# Designing a minibinder against a Schlafen AlbA-2 domain-containing protein

The target is a Schlafen AlbA-2 domain-containing protein from an unclassified Brachybacterium.

Target sequence: METQELVDDLRRRGVETTRVELKAAAGGLPKSTVETLSAFANARGGTLLLDIDNDLRPVDADVEALRDALSRMASTDLVPPLRGEIDIEVIDGKHRIVRFDVPEVPLEDKPCYVSTRGRYHGSFIRSGEGDHRLTRR

Starting binder sequence: MSILEKLAEENNEVEPDENMIEDYKKVLKFAKKIGISEEELNKLPPSAFWALIIIRARLEELEKNQ

Here is the predicted structure of the unmutated complex.
Amino acid sequence: METQELVDDLRRRGVETTRVELKAAAGGLPKSTVETLSAFANARGGTLLLDIDNDLRPVDADVEALRDALSRMASTDLVPPLRGEIDIEVIDGKHRIVRFDVPEVPLEDKPCYVSTRGRYHGSFIRSGEGDHRLTRR
Amino acid sequence: MSILEKLAEENNEVEPDENMIEDYKKVLKFAKKIGISEEELNKLPPSAFWALIIIRARLEELEKNQ
């Protein structure tokens, strides 16, 4: 789905799906984003949008810095590292946001976990509208 | 070596902690529901534990979306 169509659809239906996460990231990429990446990878994948808040309003942060930080996080902070392009997209004719379609990793590679925390403490899964530790369920 | 001991070893711990023990009990309960005995479970590699915990989590999500 094209990014403008996705944002328009979310504005119409609301952000209550377990498969789209929005992070304003006005102060930079939150460290908790790595938990979101793990959670999507262990579940059914999903779409992460940065520089847009939960009211679907663009924030006008430094999208190149956000893209670069997200790319480093996806490639270095998770085992296995996540594949995929992280794109800067234009919405509403002028506002720039970051989009990452996070893949589901194959079952044999699950759990995808935060490398510094180890497999047991660093594995997350998407349930409902939030990310949860895999082992606490 | 049991799955529980292997999990502790993977996590660089001498002994399983309370959370690992509780998670093992949940996985074992699920395994028994699908016909896997405790003896059979403990003959499998640690990857079986992780597969079972993921499958259980996926089934719970599917049931919530009904």

All structures and binding outcomes described here are computed predictions, not measurements.

## Isoleucine 53 to tyrosine

How does an aromatic ring fare at position 53, in the binder's fourth helix?

Prediction: The candidate scores far below the starting design, which remains the incumbent. Ile53 rests against target Leu134, whereas tyrosine yields no reliable model of the complex. Its ring may be too bulky for this hydrophobic contact.

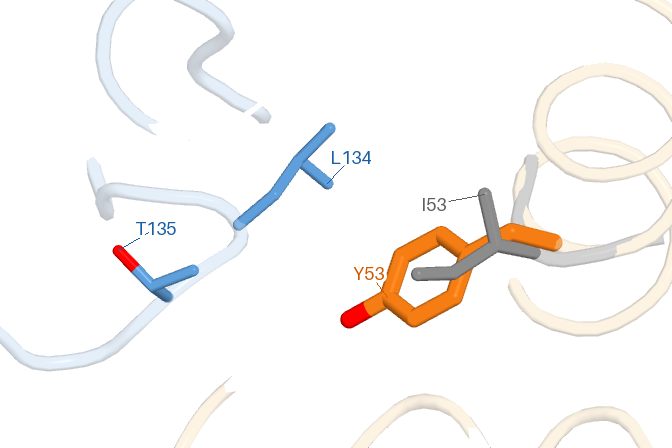
Isoleucine 53 to tyrosine, with the old side chain gray, the new one orange, and target Leu134 and Thr135 blue. Each close-up shows one of several predicted models, with close polar atoms joined by dashes; some don't hold up in repeat predictions, and the text doesn't count them.

## Arginine 58 to leucine

What happens when this fourth-helix position trades charge for hydrophobicity?

Prediction: The two designs score about level, and arginine stays. Arg58 forms a salt bridge with target Glu104 and a hydrogen bond to the Ala43 backbone, but lies near the similarly charged Lys110. Leucine instead meets target Ala43 and Ile125, so new packing and reduced repulsion may offset the lost bonds.

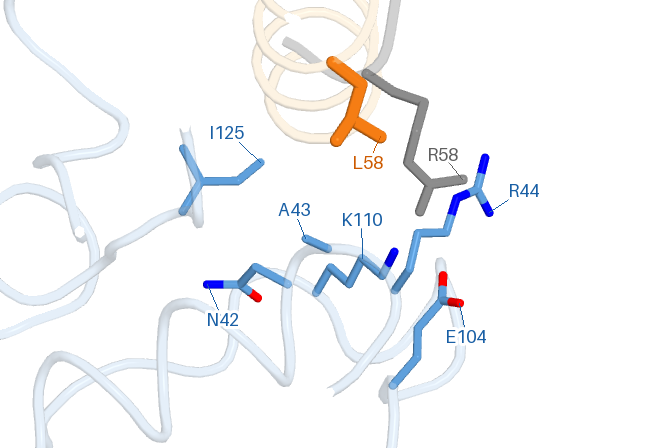
Arginine 58 to leucine, near target Ala43, Glu104, Lys110 and Ile125.

## Isoleucine 53 to glycine

What if binder position 53 has no side chain?

Prediction: Glycine scores far below the incumbent. The binder can no longer be placed with confidence. Glycine offers target Leu134 no side chain to lean on, and its flexibility may also loosen the helix.

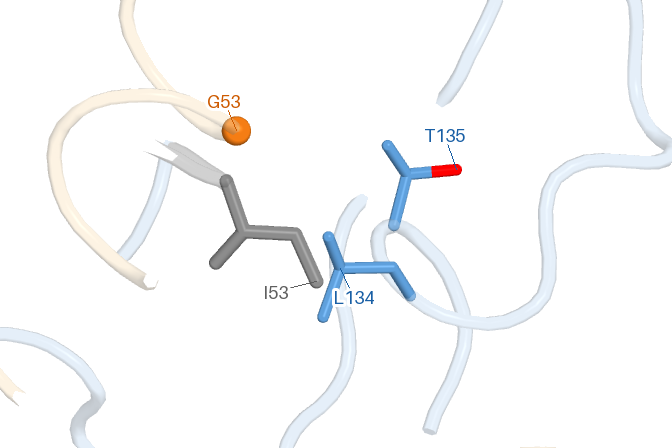
Isoleucine 53 to glycine, beside target Leu134 and Thr135.

## Tryptophan 50 to phenylalanine

How does a smaller aromatic side chain do in the fourth helix?

Prediction: This candidate scores far above the incumbent and replaces it. Phenylalanine keeps tryptophan's contacts with target Pro111, Arg119 and Tyr120, though in this model not those with Leu134 and Thr135. Target Tyr120 also gains packing from binder Phe49 and loses a bond to the backbone of binder Asn19. The smaller ring may let the surfaces settle together more comfortably.

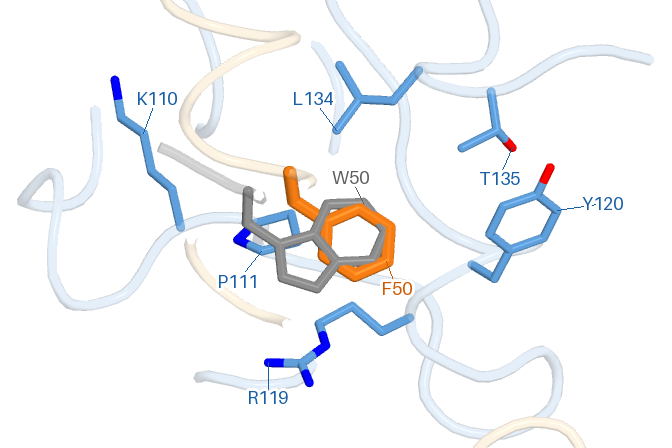
Tryptophan 50 to phenylalanine, among target Pro111, Arg119, Tyr120, Leu134 and Thr135.

## Aspartate 23 to tyrosine

What follows when a ring replaces a short acid in the second helix?

Prediction: The result is a score far below the incumbent's. Asp23 hydrogen-bonds to target Tyr120 and the Arg136 backbone while touching Thr135 and Arg136. Tyrosine retains only the Thr135 contact, suggesting that the small carboxylate's bonds matter.

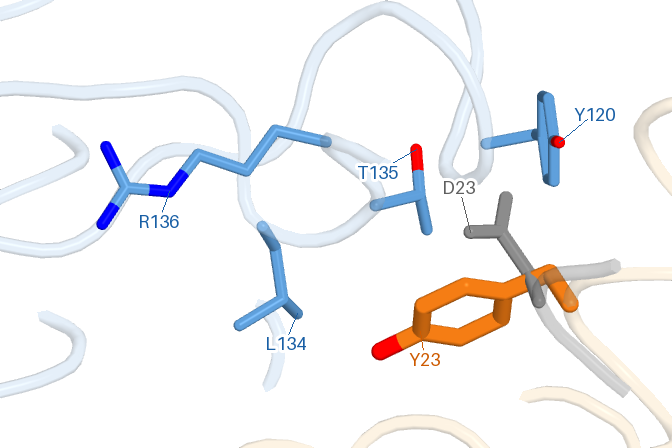
Aspartate 23 to tyrosine, near target Tyr120, Thr135 and Arg136.

## Phenylalanine 50 to alanine

What if binder position 50 shrinks further?

Prediction: Alanine scores far below phenylalanine, and no dependable binding arrangement emerges. A methyl group probably cannot fill the space the ring occupies against target Pro111, Arg119 and Tyr120.

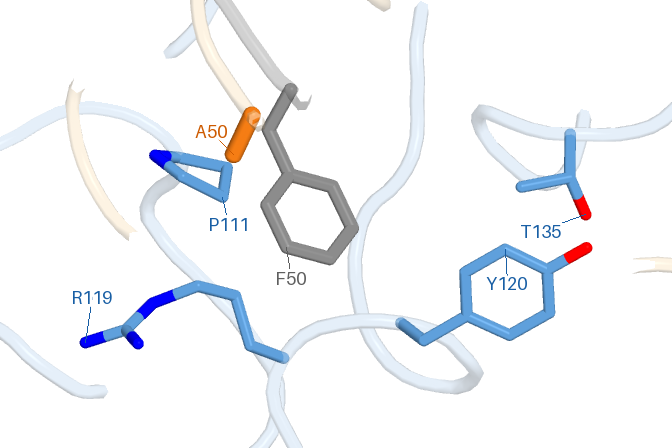
Phenylalanine 50 to alanine, facing target Pro111, Arg119 and Tyr120.

## Glutamate 61 to leucine

How does a hydrophobic residue fare late in the fourth helix?

Prediction: It scores far below the incumbent. Glu61 forms a salt bridge with target Arg44, while leucine finds no lasting partner. Losing that charge pair is the likely cost.

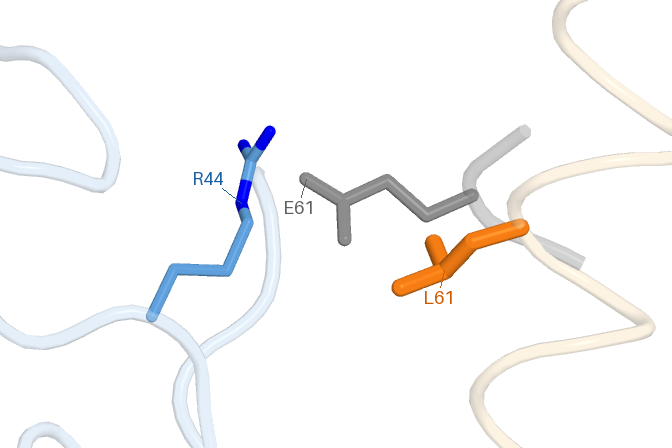
Glutamate 61 to leucine, beside target Arg44.

## Asparagine 11 to glutamine and aspartate 23 to tyrosine

What happens when a longer amide in the first helix accompanies Tyr23?

Prediction: The pair scores below the incumbent, and neither mutation is kept. Asn11 only grazes target Tyr120 and His121. Glutamine bonds to the target backbone at Arg117, Arg119 and Tyr120 and lies against Gly118, Tyr120 and His121. Binder Tyr23 again loses aspartate's hydrogen bonds and, given its result alone, probably causes the drop.

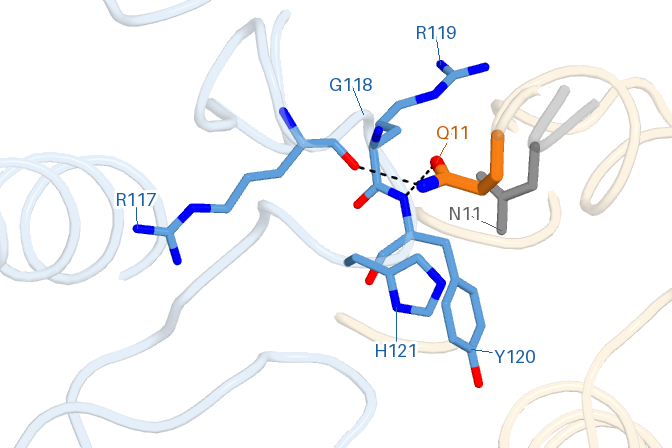
Asparagine 11 to glutamine, along the target stretch from Arg117 to His121.

## Leucine 7 to isoleucine and asparagine 11 to glutamine

And if Gln11 is paired with another first-helix mutation?

Prediction: Together they score above the incumbent, and both are carried forward. Leu7 has no consistent target contact, but isoleucine reaches target Tyr120. Gln11 repeats its backbone bonds, and binder Glu13 gains a hydrogen bond to target His121. This candidate alone cannot show which mutation is responsible.

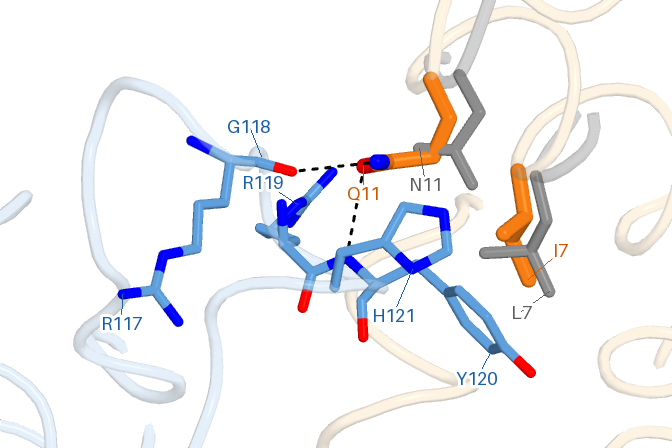
Leucine 7 to isoleucine and asparagine 11 to glutamine, with target Arg117 through His121.

## Glutamine 11 to asparagine

What does reverting binder position 11 do, with Ile7 in place?

Prediction: The score is about unchanged, and Gln11 stays. Asparagine swaps glutamine's contacts for a hydrogen bond to target His121, which loses its bond to binder Glu13. Ile7 therefore appears to supply most of the previous gain, despite glutamine's more elaborate bonding.

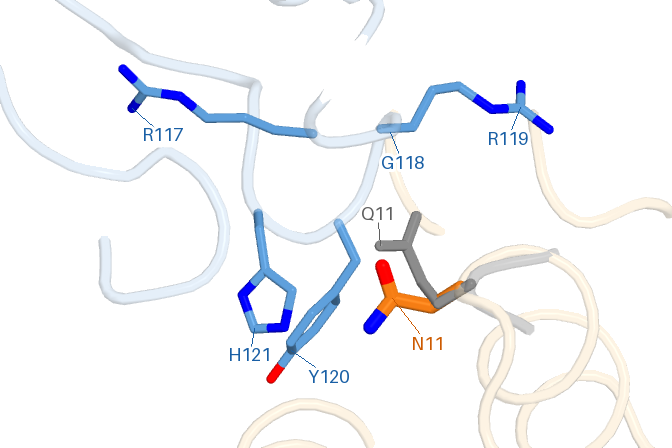
Glutamine 11 to asparagine, beside target Arg117 through His121.

## Phenylalanine 49 to leucine

How does an aliphatic side chain compare with this fourth-helix ring?

Prediction: Leucine scores below the incumbent. Phe49 merely brushes target Thr135, and leucine makes no persistent contact. So small a difference in contacts does not explain the decline.

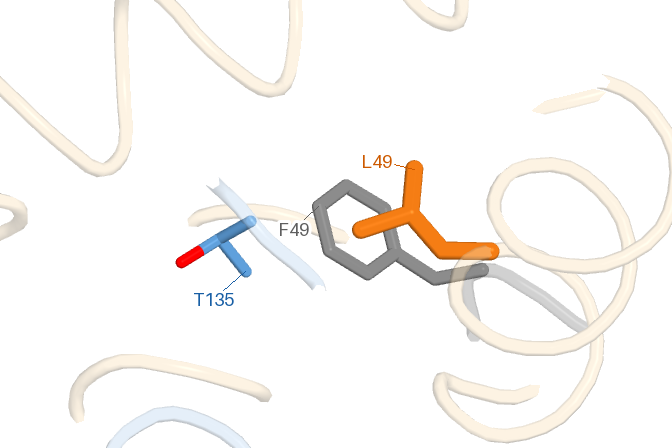
Phenylalanine 49 to leucine, near target Thr135.

## Aspartate 23 to glutamate

What if binder position 23 keeps its charge but grows longer?

Prediction: The longer acid scores below the incumbent. It still touches target Tyr120 and Thr135, but Tyr120 loses its hydrogen bonds to both this side chain and the backbone of binder Met20. Aspartate's shorter reach seems to suit the geometry.

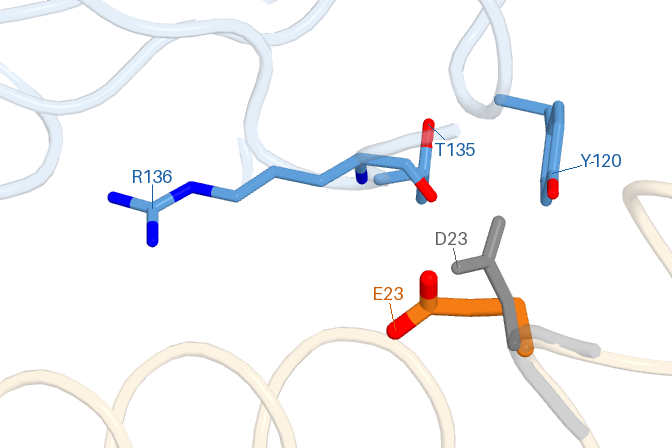
Aspartate 23 to glutamate, with target Tyr120, Thr135 and Arg136.

## Methionine 20 to tryptophan and arginine 58 to tyrosine

What comes of adding aromatics to the second and fourth helices together?

Prediction: This combination scores far below the incumbent and gives no trustworthy complex. In the incumbent, Met20 nestles against target Tyr120 and Arg58 pairs with target Glu104. Either ring could crowd the interface, and their effects cannot be separated here.

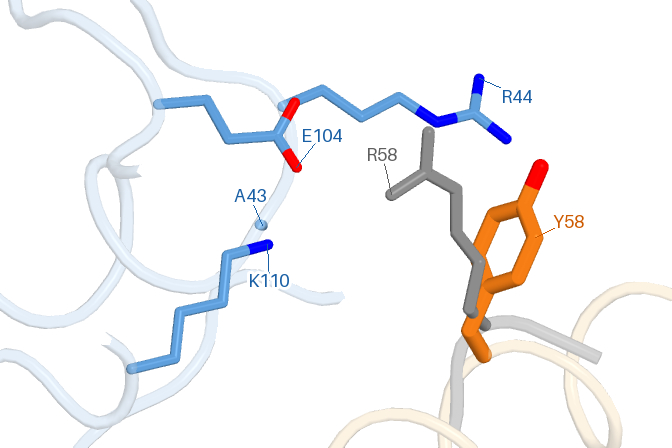
Arginine 58 to tyrosine, overlaid on the incumbent's pose near target Arg44, Glu104 and Lys110.

## Methionine 20 to tryptophan and aspartate 23 to tryptophan

How do two tryptophans fare a turn apart in the second helix?

Prediction: They score far below the incumbent, and the binder's placement becomes uncertain. Both original residues touch and hydrogen-bond to target Tyr120, Met20 through its backbone. Large rings may leave that tyrosine too little room, though neither mutation is tested alone.

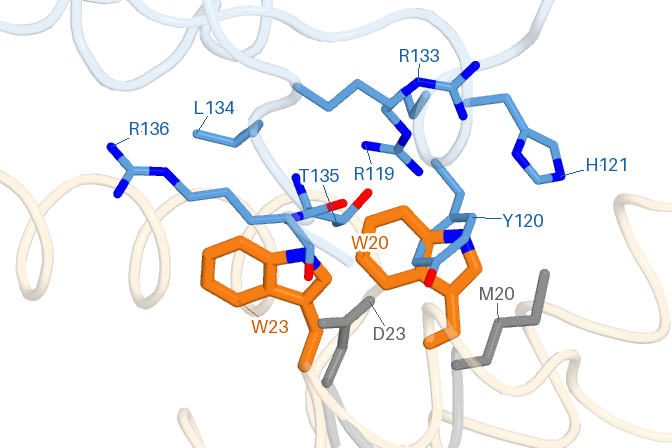
Methionine 20 to tryptophan and aspartate 23 to tryptophan, overlaid on the incumbent's pose near target Tyr120, Thr135 and Arg136.

## Phenylalanine 50 to asparagine

What does a polar amide do at binder position 50?

Prediction: Asparagine scores far below the incumbent. Phe50 here contacts target Pro111, Arg119, Tyr120 and Leu134. Asparagine keeps Pro111 and hydrogen-bonds to Arg119, but the binder sits differently. The new bond apparently cannot replace broad aromatic packing.

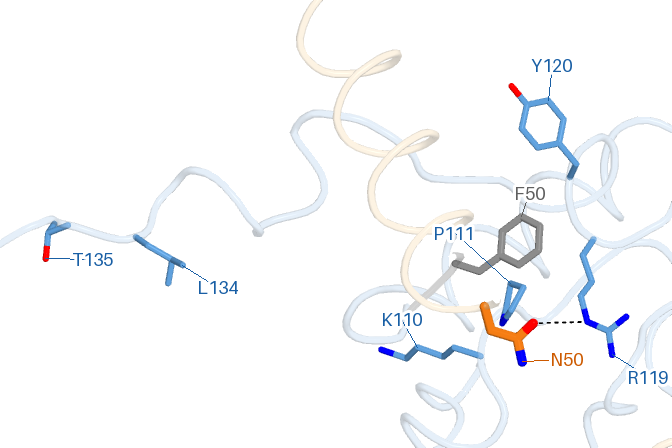
Phenylalanine 50 to asparagine, among target Pro111, Arg119, Tyr120 and Leu134.

## Glutamate 13 to isoleucine and proline 46 to glycine

What happens when binder loop position 13 and fourth-helix position 46 change together?

Prediction: The candidate scores roughly even with the incumbent and is not adopted. Isoleucine gives up the hydrogen bond to target His121, while position 46 only skims target Arg119 with either residue. Neither original side chain looks essential, although opposing effects could cancel.

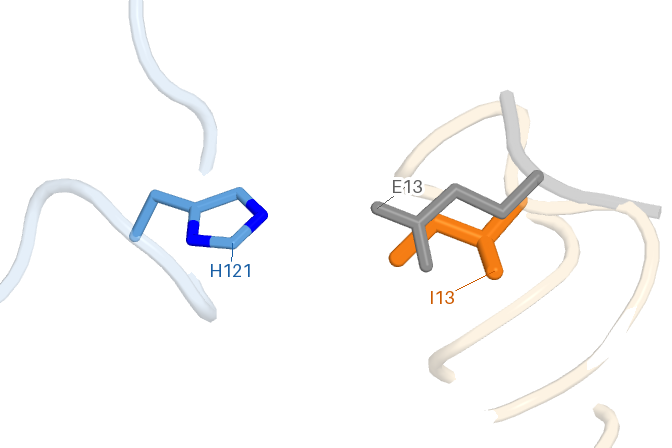
Glutamate 13 to isoleucine, beside target His121.

## Asparagine 19 to aspartate

How does a negative charge fare at this second-helix position?

Prediction: Aspartate scores above the incumbent and is kept. Asn19 bonds through its backbone to target Tyr120, whereas Asp19 makes only glancing contact with target Tyr120 and Arg136. These contacts do not account for the gain, though longer-range attraction to Arg136 might contribute.

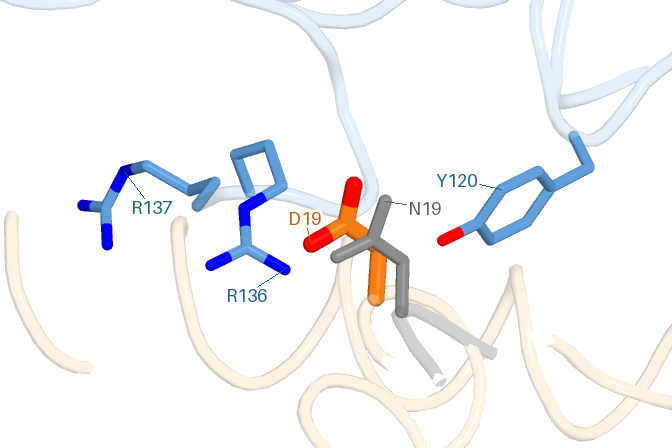
Asparagine 19 to aspartate, near target Tyr120, Arg136 and Arg137.

## The final design and what the target favors

The best design overall: MSILEKIAEEQNEVEPDEDMIEDYKKVLKFAKKIGISEEELNKLPPSAFFALIIIRARLEELEKNQ

It combines leucine 7 to isoleucine, asparagine 11 to glutamine, asparagine 19 to aspartate and tryptophan 50 to phenylalanine. It scores far above the starting design, with a confidently predicted interface.

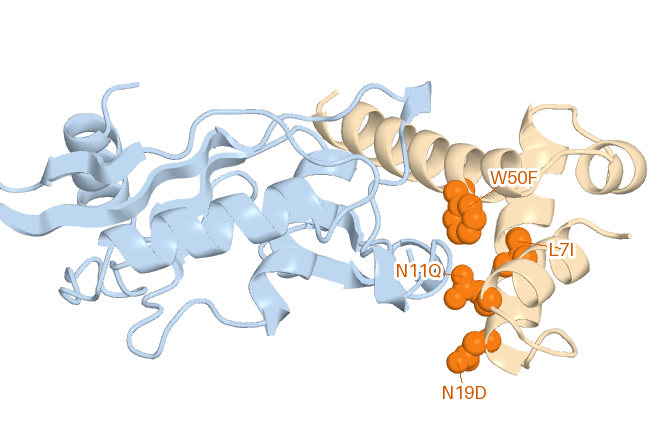
The final complex, with the target pale blue, the binder pale orange and the mutated side chains as orange spheres.

The predictions favor a binder that surrounds target Tyr120 with closely fitted side chains. Binder position 50 does best with phenylalanine, ahead of tryptophan, alanine and asparagine. Ile7 and Met20 add hydrophobic packing, and position 23 prefers a short, hydrogen-bonding aspartate. Nearby, binder Ile53 and Ile54 cover target Leu134, and position 53 accepts neither tyrosine nor glycine.

The models also favor acids facing the target's arginines, most clearly binder Glu61 against Arg44. Binder Glu10 and Glu60 pair with target Arg119 and Arg137, respectively, but are untested. Binder Asp19 and Phe49 are preferred for less clear reasons, while positions 11, 13, 46 and 58 tolerate some change.

For predicted binding, avoid crowding positions 20, 23 and 53 with large rings, removing the ring at 50, lengthening Asp23, or making Glu61 hydrophobic.